The starting design was a 71-residue minibinder set against an FMN-binding protein from Gammaproteobacteria.

Starting design: MEEIPEELAEKARELAKEAAEKGFRFYPTISGNLILIDKKNGDYNDYYKLDLELLKQLGIDVEELIKKLSQ

Target: MFYSTFFTLLASALPAMAVTYMEPATFIAGSFTEEPAAQVVWLGKEEQQVAKEILGHPYQGLRVRYWTSGDKTAWILDEIGKEKPITTGIVVSDTGVERVTILAFRESRGGEVRHPFFTAQFAGVSLDDNLRLNESIDGISGATMSVSAVSNVTRLALYLHSKVRRSGQYAASR

A model of the two together, with the target as the first chain:
């Protein structure tokens, strides 16, 4: 793969500390019983405003790719923990979060967010009317920024799920 | 393949051009995004998510962009 070869050559100029725990294809295949459809959602003014409220900073991206089958969507989202991006996979259904999986982590501290004692807490969680999770999530001492990053992209995925489910259902019925 | 709104296409081109000029710290991620960071004091001041597939669809040479960021 050209991208992988190019990245390897450039990695000699970058910290060699990034760890990929699960490839996107593996995450997506494991998230659906039937082959999902790849889709995008464009973030207009309304979506950008909500994303900013959720993240505490502008999203600064134009669209988000997702995968869908039935009432389920899967999201792969990047968010800075302390200094570097955490890549998180989130599966959402109409009943809430199904699964949170850390796909890649690039820092020396905070990787504890990968463990099931943290990620399993999101199962069954949804957003309330104030864009907050409807359940408390116990944090991890020494990993506050990573906990926040993962929690916030999970909130973003829940928001985007409800957005595309409403629009997609109406668009598909035409 | 979806149609790209012209306003967003122009914004994507502007972000890619700015990225090549400013020399931000960058991370191509497995999500398909290029994350650009200008983080001078430990706070998020500016970071951007450039969708690499969108840039390719717009005719931007993603490999050349990454090469310039690595200089």
């Amino acid at each position: 793969m050209f991208y992988s070869t190019f990245f390897t050559l450039l990695a000699s100029a970058l910290p060699a500390m990034a760890v990929t725990y699960m490839e996107p294809a593996t995450f997506i295949a494991g998230s659906f019983t039937e082959e999902p459809a790849a889709q995008v959602v464009w973030l207009g003014k309304e979506e950008q405003q909500v994303a900013k409220e959720i993240l505490g900073h502008p999203y600064q991206g134009l669209r988000v790719r997702y995968w869908t089958s039935g009432d389920k969507t899967a999201w792969i989202l990047d968010e800075i923990g302390k200094e570097k991006p955490i890549t998180t996979g989130i599966v959402v259904s109409d009943t809430g979060v199904e699964r949170v999986t850390i796909l890649a982590f690039r820092e020396s501290r905070g990787g504890e967010v990968r463990h099931p004692f943290f990620t399993a807490q999101f199962a069954g969680v949804s957003l309330d009317d104030n864009l907050r999770l409807n359940e408390s999530i116990d944090g991890i001492s020494g990993a506050t920024m990573s906990v926040s990053a993962v929690s916030n992209v999970t909130r973003l995925a829940l928001y985007l799920h409800s957005k595309v489910r409403r629009s997609g259902q109406y668009a598909a019925s035409r | 393949m979806e149609e790209i709104p012209e306003e967003l296409a122009e914004k994507a081109r502007e972000l890619a051009k700015e990225a090549a000029e400013k020399g931000f710290r960058f991370y191509p991620t497995i999500s398909g995004n290029l994350i650009l960071i200008d983080k001078k004091n430990g706070d998020y001041n500016d970071y951007y998510k450039l969708d690499l597939e969108l840039l390719k669809q717009l005719g931007i040479d993603v490999e050349e962009l990454i090469k310039k960021l690595s200089q």

The binder's N-terminal loop and first two helices gathered around target Trp42, Leu62 and Arg63. Its three strands lay across target Asp78, Ile80 and Pro85, with the third also running beside target Tyr59 and Gln60. All structures and outcomes here were computed, not measured. Each step mutated the best binder so far, the incumbent.

## Step 1: Positions 4 and 28

The mutations were Ile4 to Val and Pro28 to Leu. Loop residue Ile4 had rested on target Trp42, while Pro28, in the first strand, grazed target Arg106. The modelled interface deteriorated, and both were discarded. The variant could not be placed reliably, leaving the cause unclear.

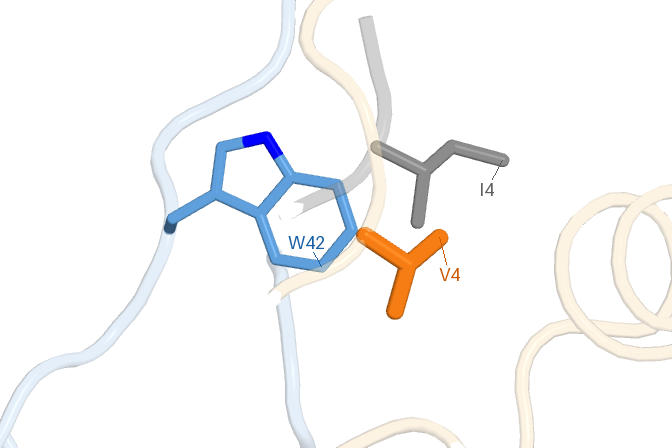
Ile4 to Val beside target Trp42, with the old side chain gray, the new one orange and the target blue. These views use one predicted model apiece and draw its polar contacts as dashes; the text counts only contacts that most of the models share.

## Step 2: Positions 44 and 47

Tyr44 to Asn and Tyr47 to Glu altered the third strand. Both rings had touched target Ile80; Tyr47 also lay against target His57 and hydrogen-bonded to it and Glu79. The pair was predicted to strengthen binding and was kept. Glu47 still reached Ile80, Asn44 made no lasting contact, and binder Leu8 gained target Leu62. With hydrogen bonds lost, the contacts did not readily explain the gain.

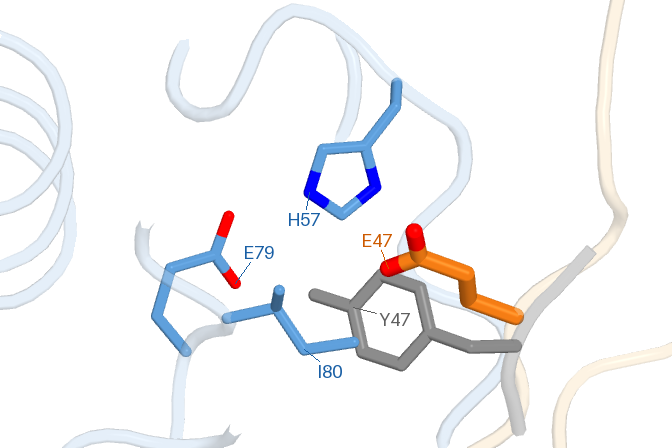
Tyr47 to Glu with target His57, Glu79 and Ile80.

## Step 3: Positions 48 and 70

Tyr48 to Leu replaced a third-strand ring lying on target Gln60, and Ser70 to Ala changed a third-helix residue without a steady partner. Together they were expected to hurt and were dropped. Leu48 only brushed Gln60, and binder Lys49 lost its salt bridge to target Glu79, suggesting that the ring had helped seat the strand.

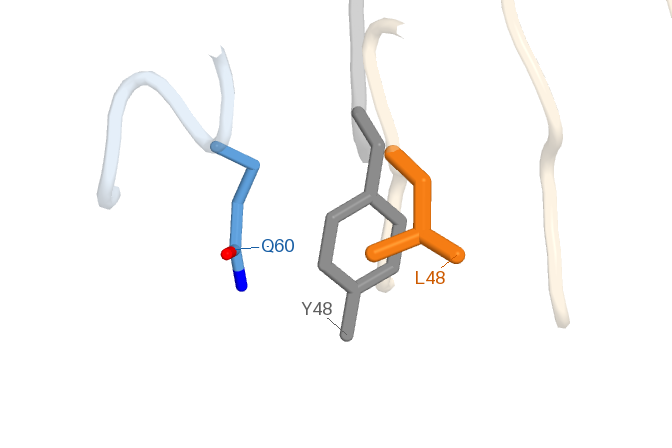
Tyr48 to Leu near target Gln60, with the old binder laid onto the new pose.

## Step 4: Positions 8, 12 and 29

Leu8 to Ala, Ala12 to Pro and Thr29 to Ile came together. In the first helix, Leu8 had contacted target Trp42 and Leu62, and Ala12 skimmed Leu62. First-strand Thr29 hydrogen-bonded to target Asp78 and touched Pro85 and Arg106. The modelled interface deteriorated sharply, and the incumbent stood. No dependable placement emerged; lost packing, a proline within a helix and a missing hydroxyl were all plausible causes.

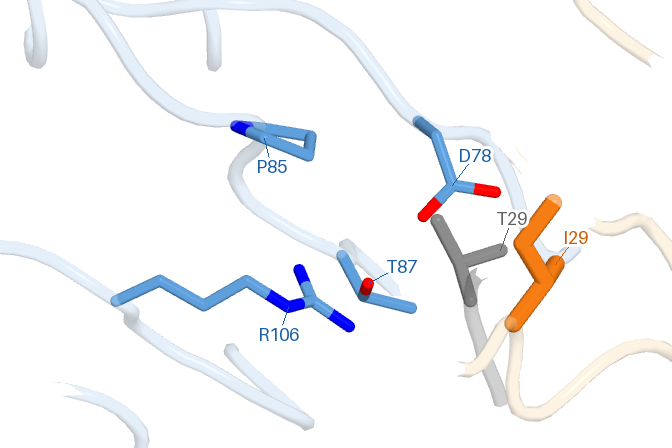
Thr29 to Ile among target Asp78, Pro85, Thr87 and Arg106.

## Step 5: Position 51

Asp51 to Leu replaced a third-strand carboxylate that formed salt bridges with target Arg63 and Arg65. It was expected to reduce affinity greatly and was rejected. The binder's position became uncertain, probably because a hydrocarbon could not complement the positively charged arginines.

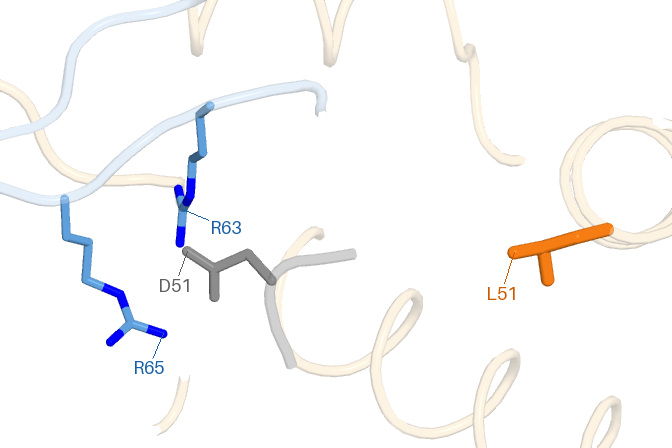
Asp51 to Leu by target Arg63 and Arg65, with the variant laid onto the earlier pose.

## Step 6: Positions 37 and 46

Ile37 to Met accompanied Asp46 to Glu. Second-strand Ile37 had leaned on target Ile80, and third-strand Asp46 just reached target Gln60. Binding was predicted to weaken, so neither was retained. The contacts stayed alike and offered little explanation, though flexible methionine may have fitted less snugly than branched isoleucine.

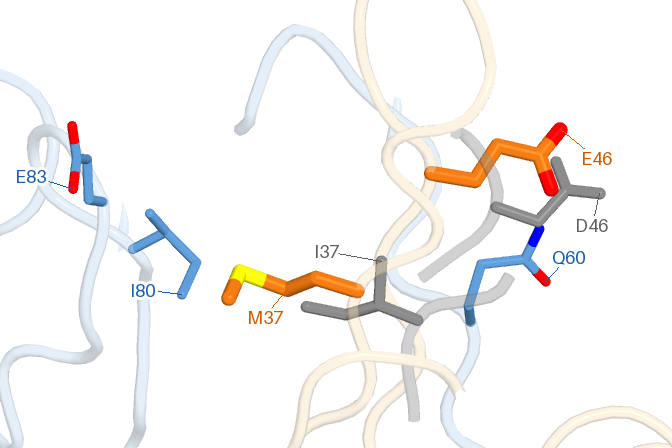
Ile37 to Met and Asp46 to Glu with target Gln60, Ile80 and Glu83.

## Step 7: Position 8

Leu8 to Tyr enlarged the first-helix side chain facing target Trp42 and Leu62. The modelled interface improved, giving a new incumbent. Tyr8 kept both partners, added target Leu43, and hydrogen-bonded to the target backbone at Leu43 and Gly44. Tyrosine apparently suited a hydrophobic patch edged by available backbone groups.

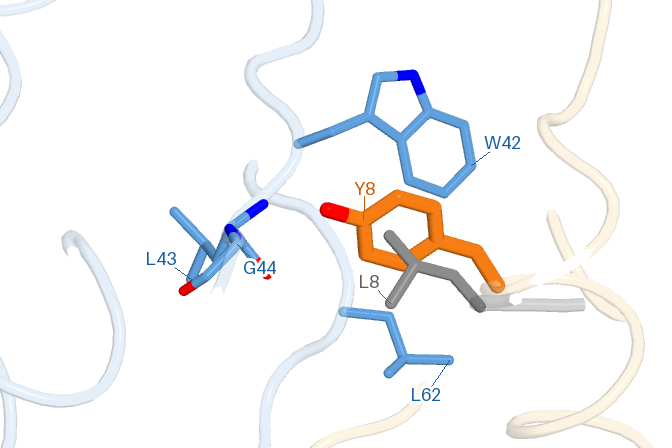
Leu8 to Tyr among target Trp42, Leu43, Gly44 and Leu62.

## Step 8: Positions 29 and 49

Thr29 to Arg replaced a hydrogen-bond partner of target Asp78. Lys49 to Ala shortened a third-strand residue that touched target Tyr59 and paired with Glu79. The combination was expected to hurt severely and was set aside. The binder shifted: Arg29 met Asp78 without a hydrogen bond, Ala49 touched target Gln60, and binder Tyr27 and Ile30 lost some packing. Arginine may have been too bulky despite its complementary charge, although its effect was not isolated.

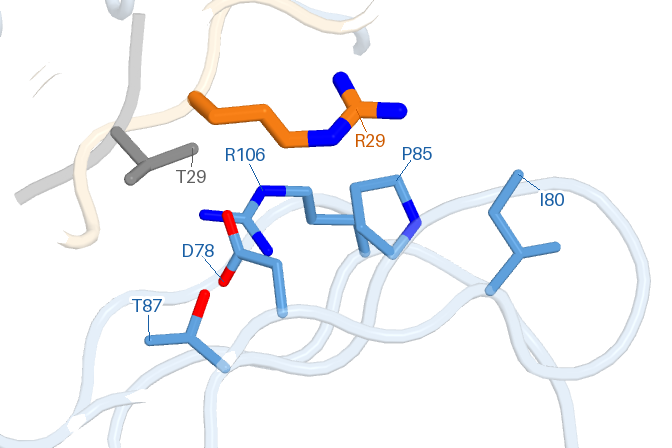
Thr29 to Arg with target Asp78, Ile80, Pro85, Thr87 and Arg106.

## Step 9: Position 27

Tyr27 to Trp enlarged a first-strand ring that covered target Lys84 and Pro85 and hydrogen-bonded to the Glu83 backbone. Predicted binding was essentially unchanged, and tyrosine stayed. Trp27 preserved the packing without the hydrogen bond, suggesting that this bond contributed little.

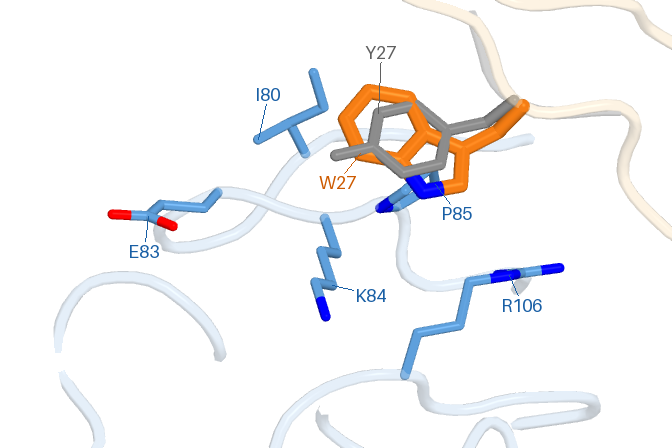
Tyr27 to Trp near target Ile80, Glu83, Lys84, Pro85 and Arg106.

## Step 10: Positions 37 and 51

Ile37 to Met and Asp51 to Tyr changed the partners of target Ile80 and of target Arg63 and Arg65, respectively. They were predicted to weaken binding substantially and were abandoned. No reliable arrangement was found. Given step 5, losing the carboxylate was the likelier main cause, though methionine may have contributed.

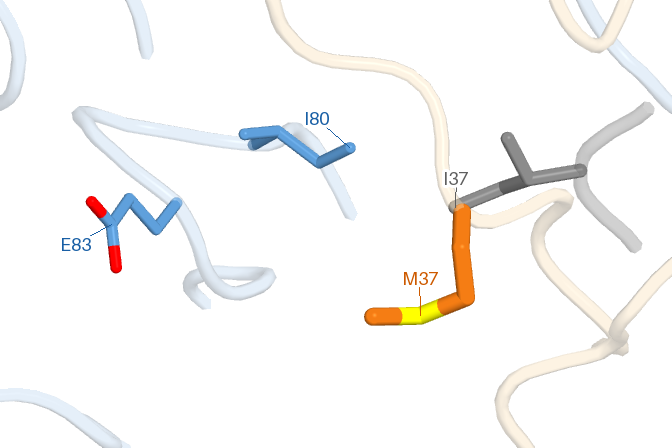
Ile37 to Met beside target Ile80 and Glu83.

## Step 11: Positions 30 and 46

Ile30 to Pro was paired with Asp46 to Ile. Loop residue Ile30 had nestled among target Pro24, Thr87, Leu103 and Ala104, while Asp46 now lacked a steady partner. The mutations were expected to enhance affinity and entered the incumbent. Pro30 retained all but Leu103, and Ile46 reached target Ile80. Proline may have stiffened the loop, and isoleucine offered nonpolar surface to a nonpolar neighbour, but their shares could not be separated.

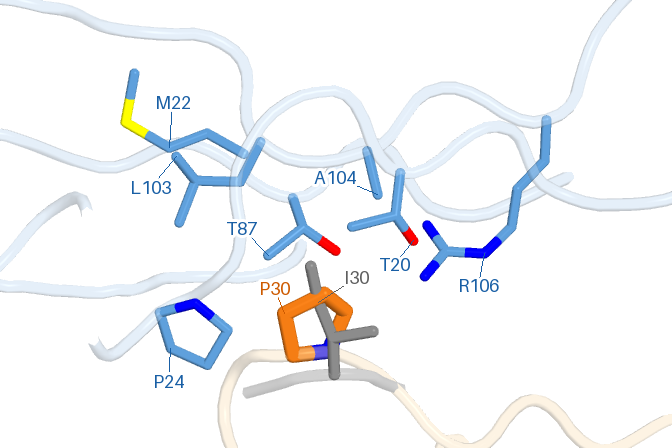
Ile30 to Pro amid target residues including Pro24, Thr87, Leu103 and Ala104.

## Step 12: Positions 31, 43 and 49

This step combined Ser31 to Ala, Asp43 to Asn and Lys49 to Leu. Loop residue Ser31 had touched target Ile76 and hydrogen-bonded to Asp78 and, through its own backbone, Arg65. Lys49 lay along target Tyr59 and Gln60, bonding to their backbones; third-strand Asp43 had no regular contact.

The modelled interface improved, and all three were kept. Ala31 lost only the Asp78 bond, which binder Asn33 took over, and Asn43 remained unengaged. Leu49 gave up the hydrogen bonds but spread across target Tyr59, Gln60 and Gly61. Nonpolar packing may have suited this target loop, though no single mutation could be credited.

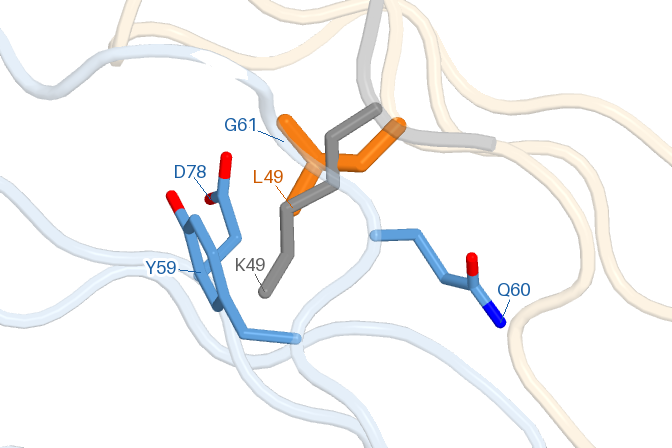
Lys49 to Leu with target Tyr59, Gln60, Gly61 and Asp78.

## Step 13: Position 27

Tyr27 to Trp recurred, with the tyrosine now against target Lys84, Pro85 and Arg106. This time it was expected to reduce affinity, and the incumbent remained. Trp27 held the same partners, but binder Ile37 lost target Pro85. The larger ring perhaps disturbed neighbouring packing in the altered interface.

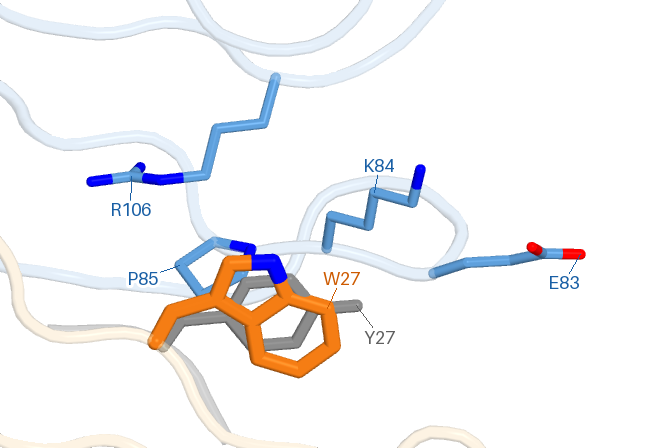
Tyr27 to Trp beside target Glu83, Lys84, Pro85 and Arg106.

## Step 14: Positions 51 and 57

Asp51 to Ser replaced the acid bridging target Arg63 and Arg65, and Gln57 to Ile replaced a second-helix residue hydrogen-bonded to Arg63. The modelled interface deteriorated, and neither was adopted. Both new side chains scarcely reached Arg63. Binder Glu2 and Glu53 formed salt bridges with it instead, apparently without making up the loss.

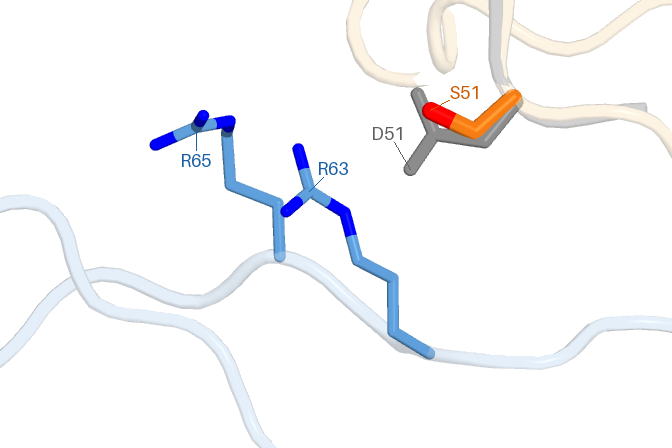
Asp51 to Ser with target Arg63 and Arg65.

## Step 15: Positions 1, 2 and 54

Met1 to Trp and Glu2 to Arg changed unengaged N-terminal residues, while Leu54 to Tyr altered a second-helix contact with target Trp42 and Arg63. The set was predicted to weaken binding greatly and was discarded. Tyr54 kept both partners, Trp1 reached target Leu62, and Arg2 found none. Binder Pro5 lost Trp42, Ile37 lost target Pro85, and Ile46 lost a backbone hydrogen bond to target Gln60. Added bulk may have unsettled the wider fit.

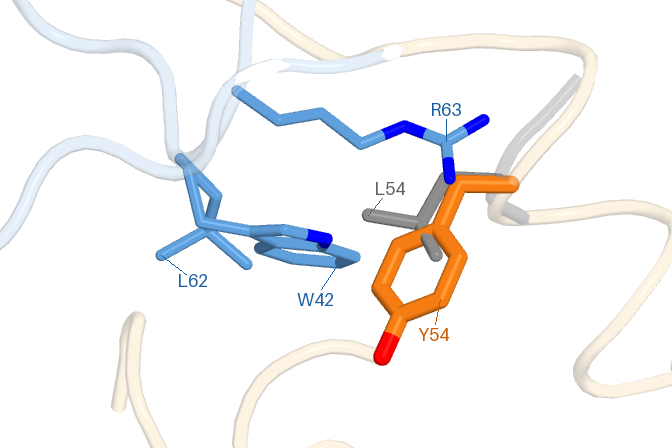
Leu54 to Tyr among target Trp42, Leu62 and Arg63.

## The resulting design

The best design came from step 12 and also carried the mutations of steps 2, 7 and 11. Its modelled interface was confidently placed and greatly improved over the start.

Final design: MEEIPEEYAEKARELAKEAAEKGFRFYPTPAGNLILIDKKNGNNNIEYLLDLELLKQLGIDVEELIKKLSQ

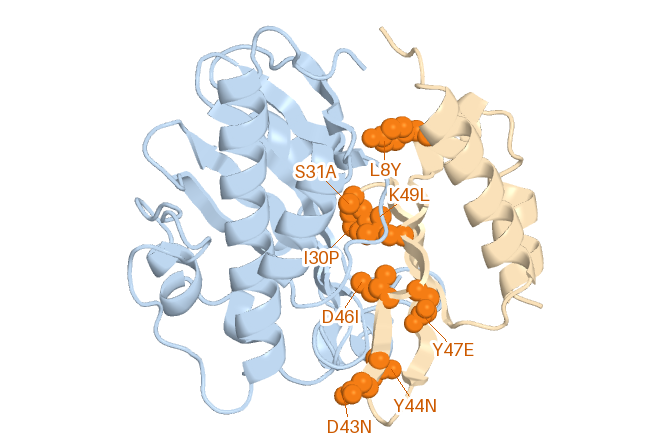
The final complex, with the target pale blue, the binder pale orange and side chains differing from the start as orange spheres.

The predictions favored aspartate at binder position 51, facing target Arg63 and Arg65, and tyrosine at 8, combining packing on target Trp42 with hydrogen bonding to nearby backbone. Single mutations supported both. On less direct evidence, they favored aliphatic side chains at 4 and 54 around target Trp42, at 37 and 46 on target Ile80, and at 49 along target Tyr59 to Gly61. Compact Pro30 and Ala31 suited the binder's loop, flanked by small polar Thr29 and Asn33 bonding to target Asp78.

The predictions disfavored removing the charge at 51, and tryptophan at 27 was at best neutral. Proline in the first helix, larger residues at 29, methionine at 37, leucine at 48 and tyrosine at 54 also appeared best avoided, although each was tested only alongside other mutations.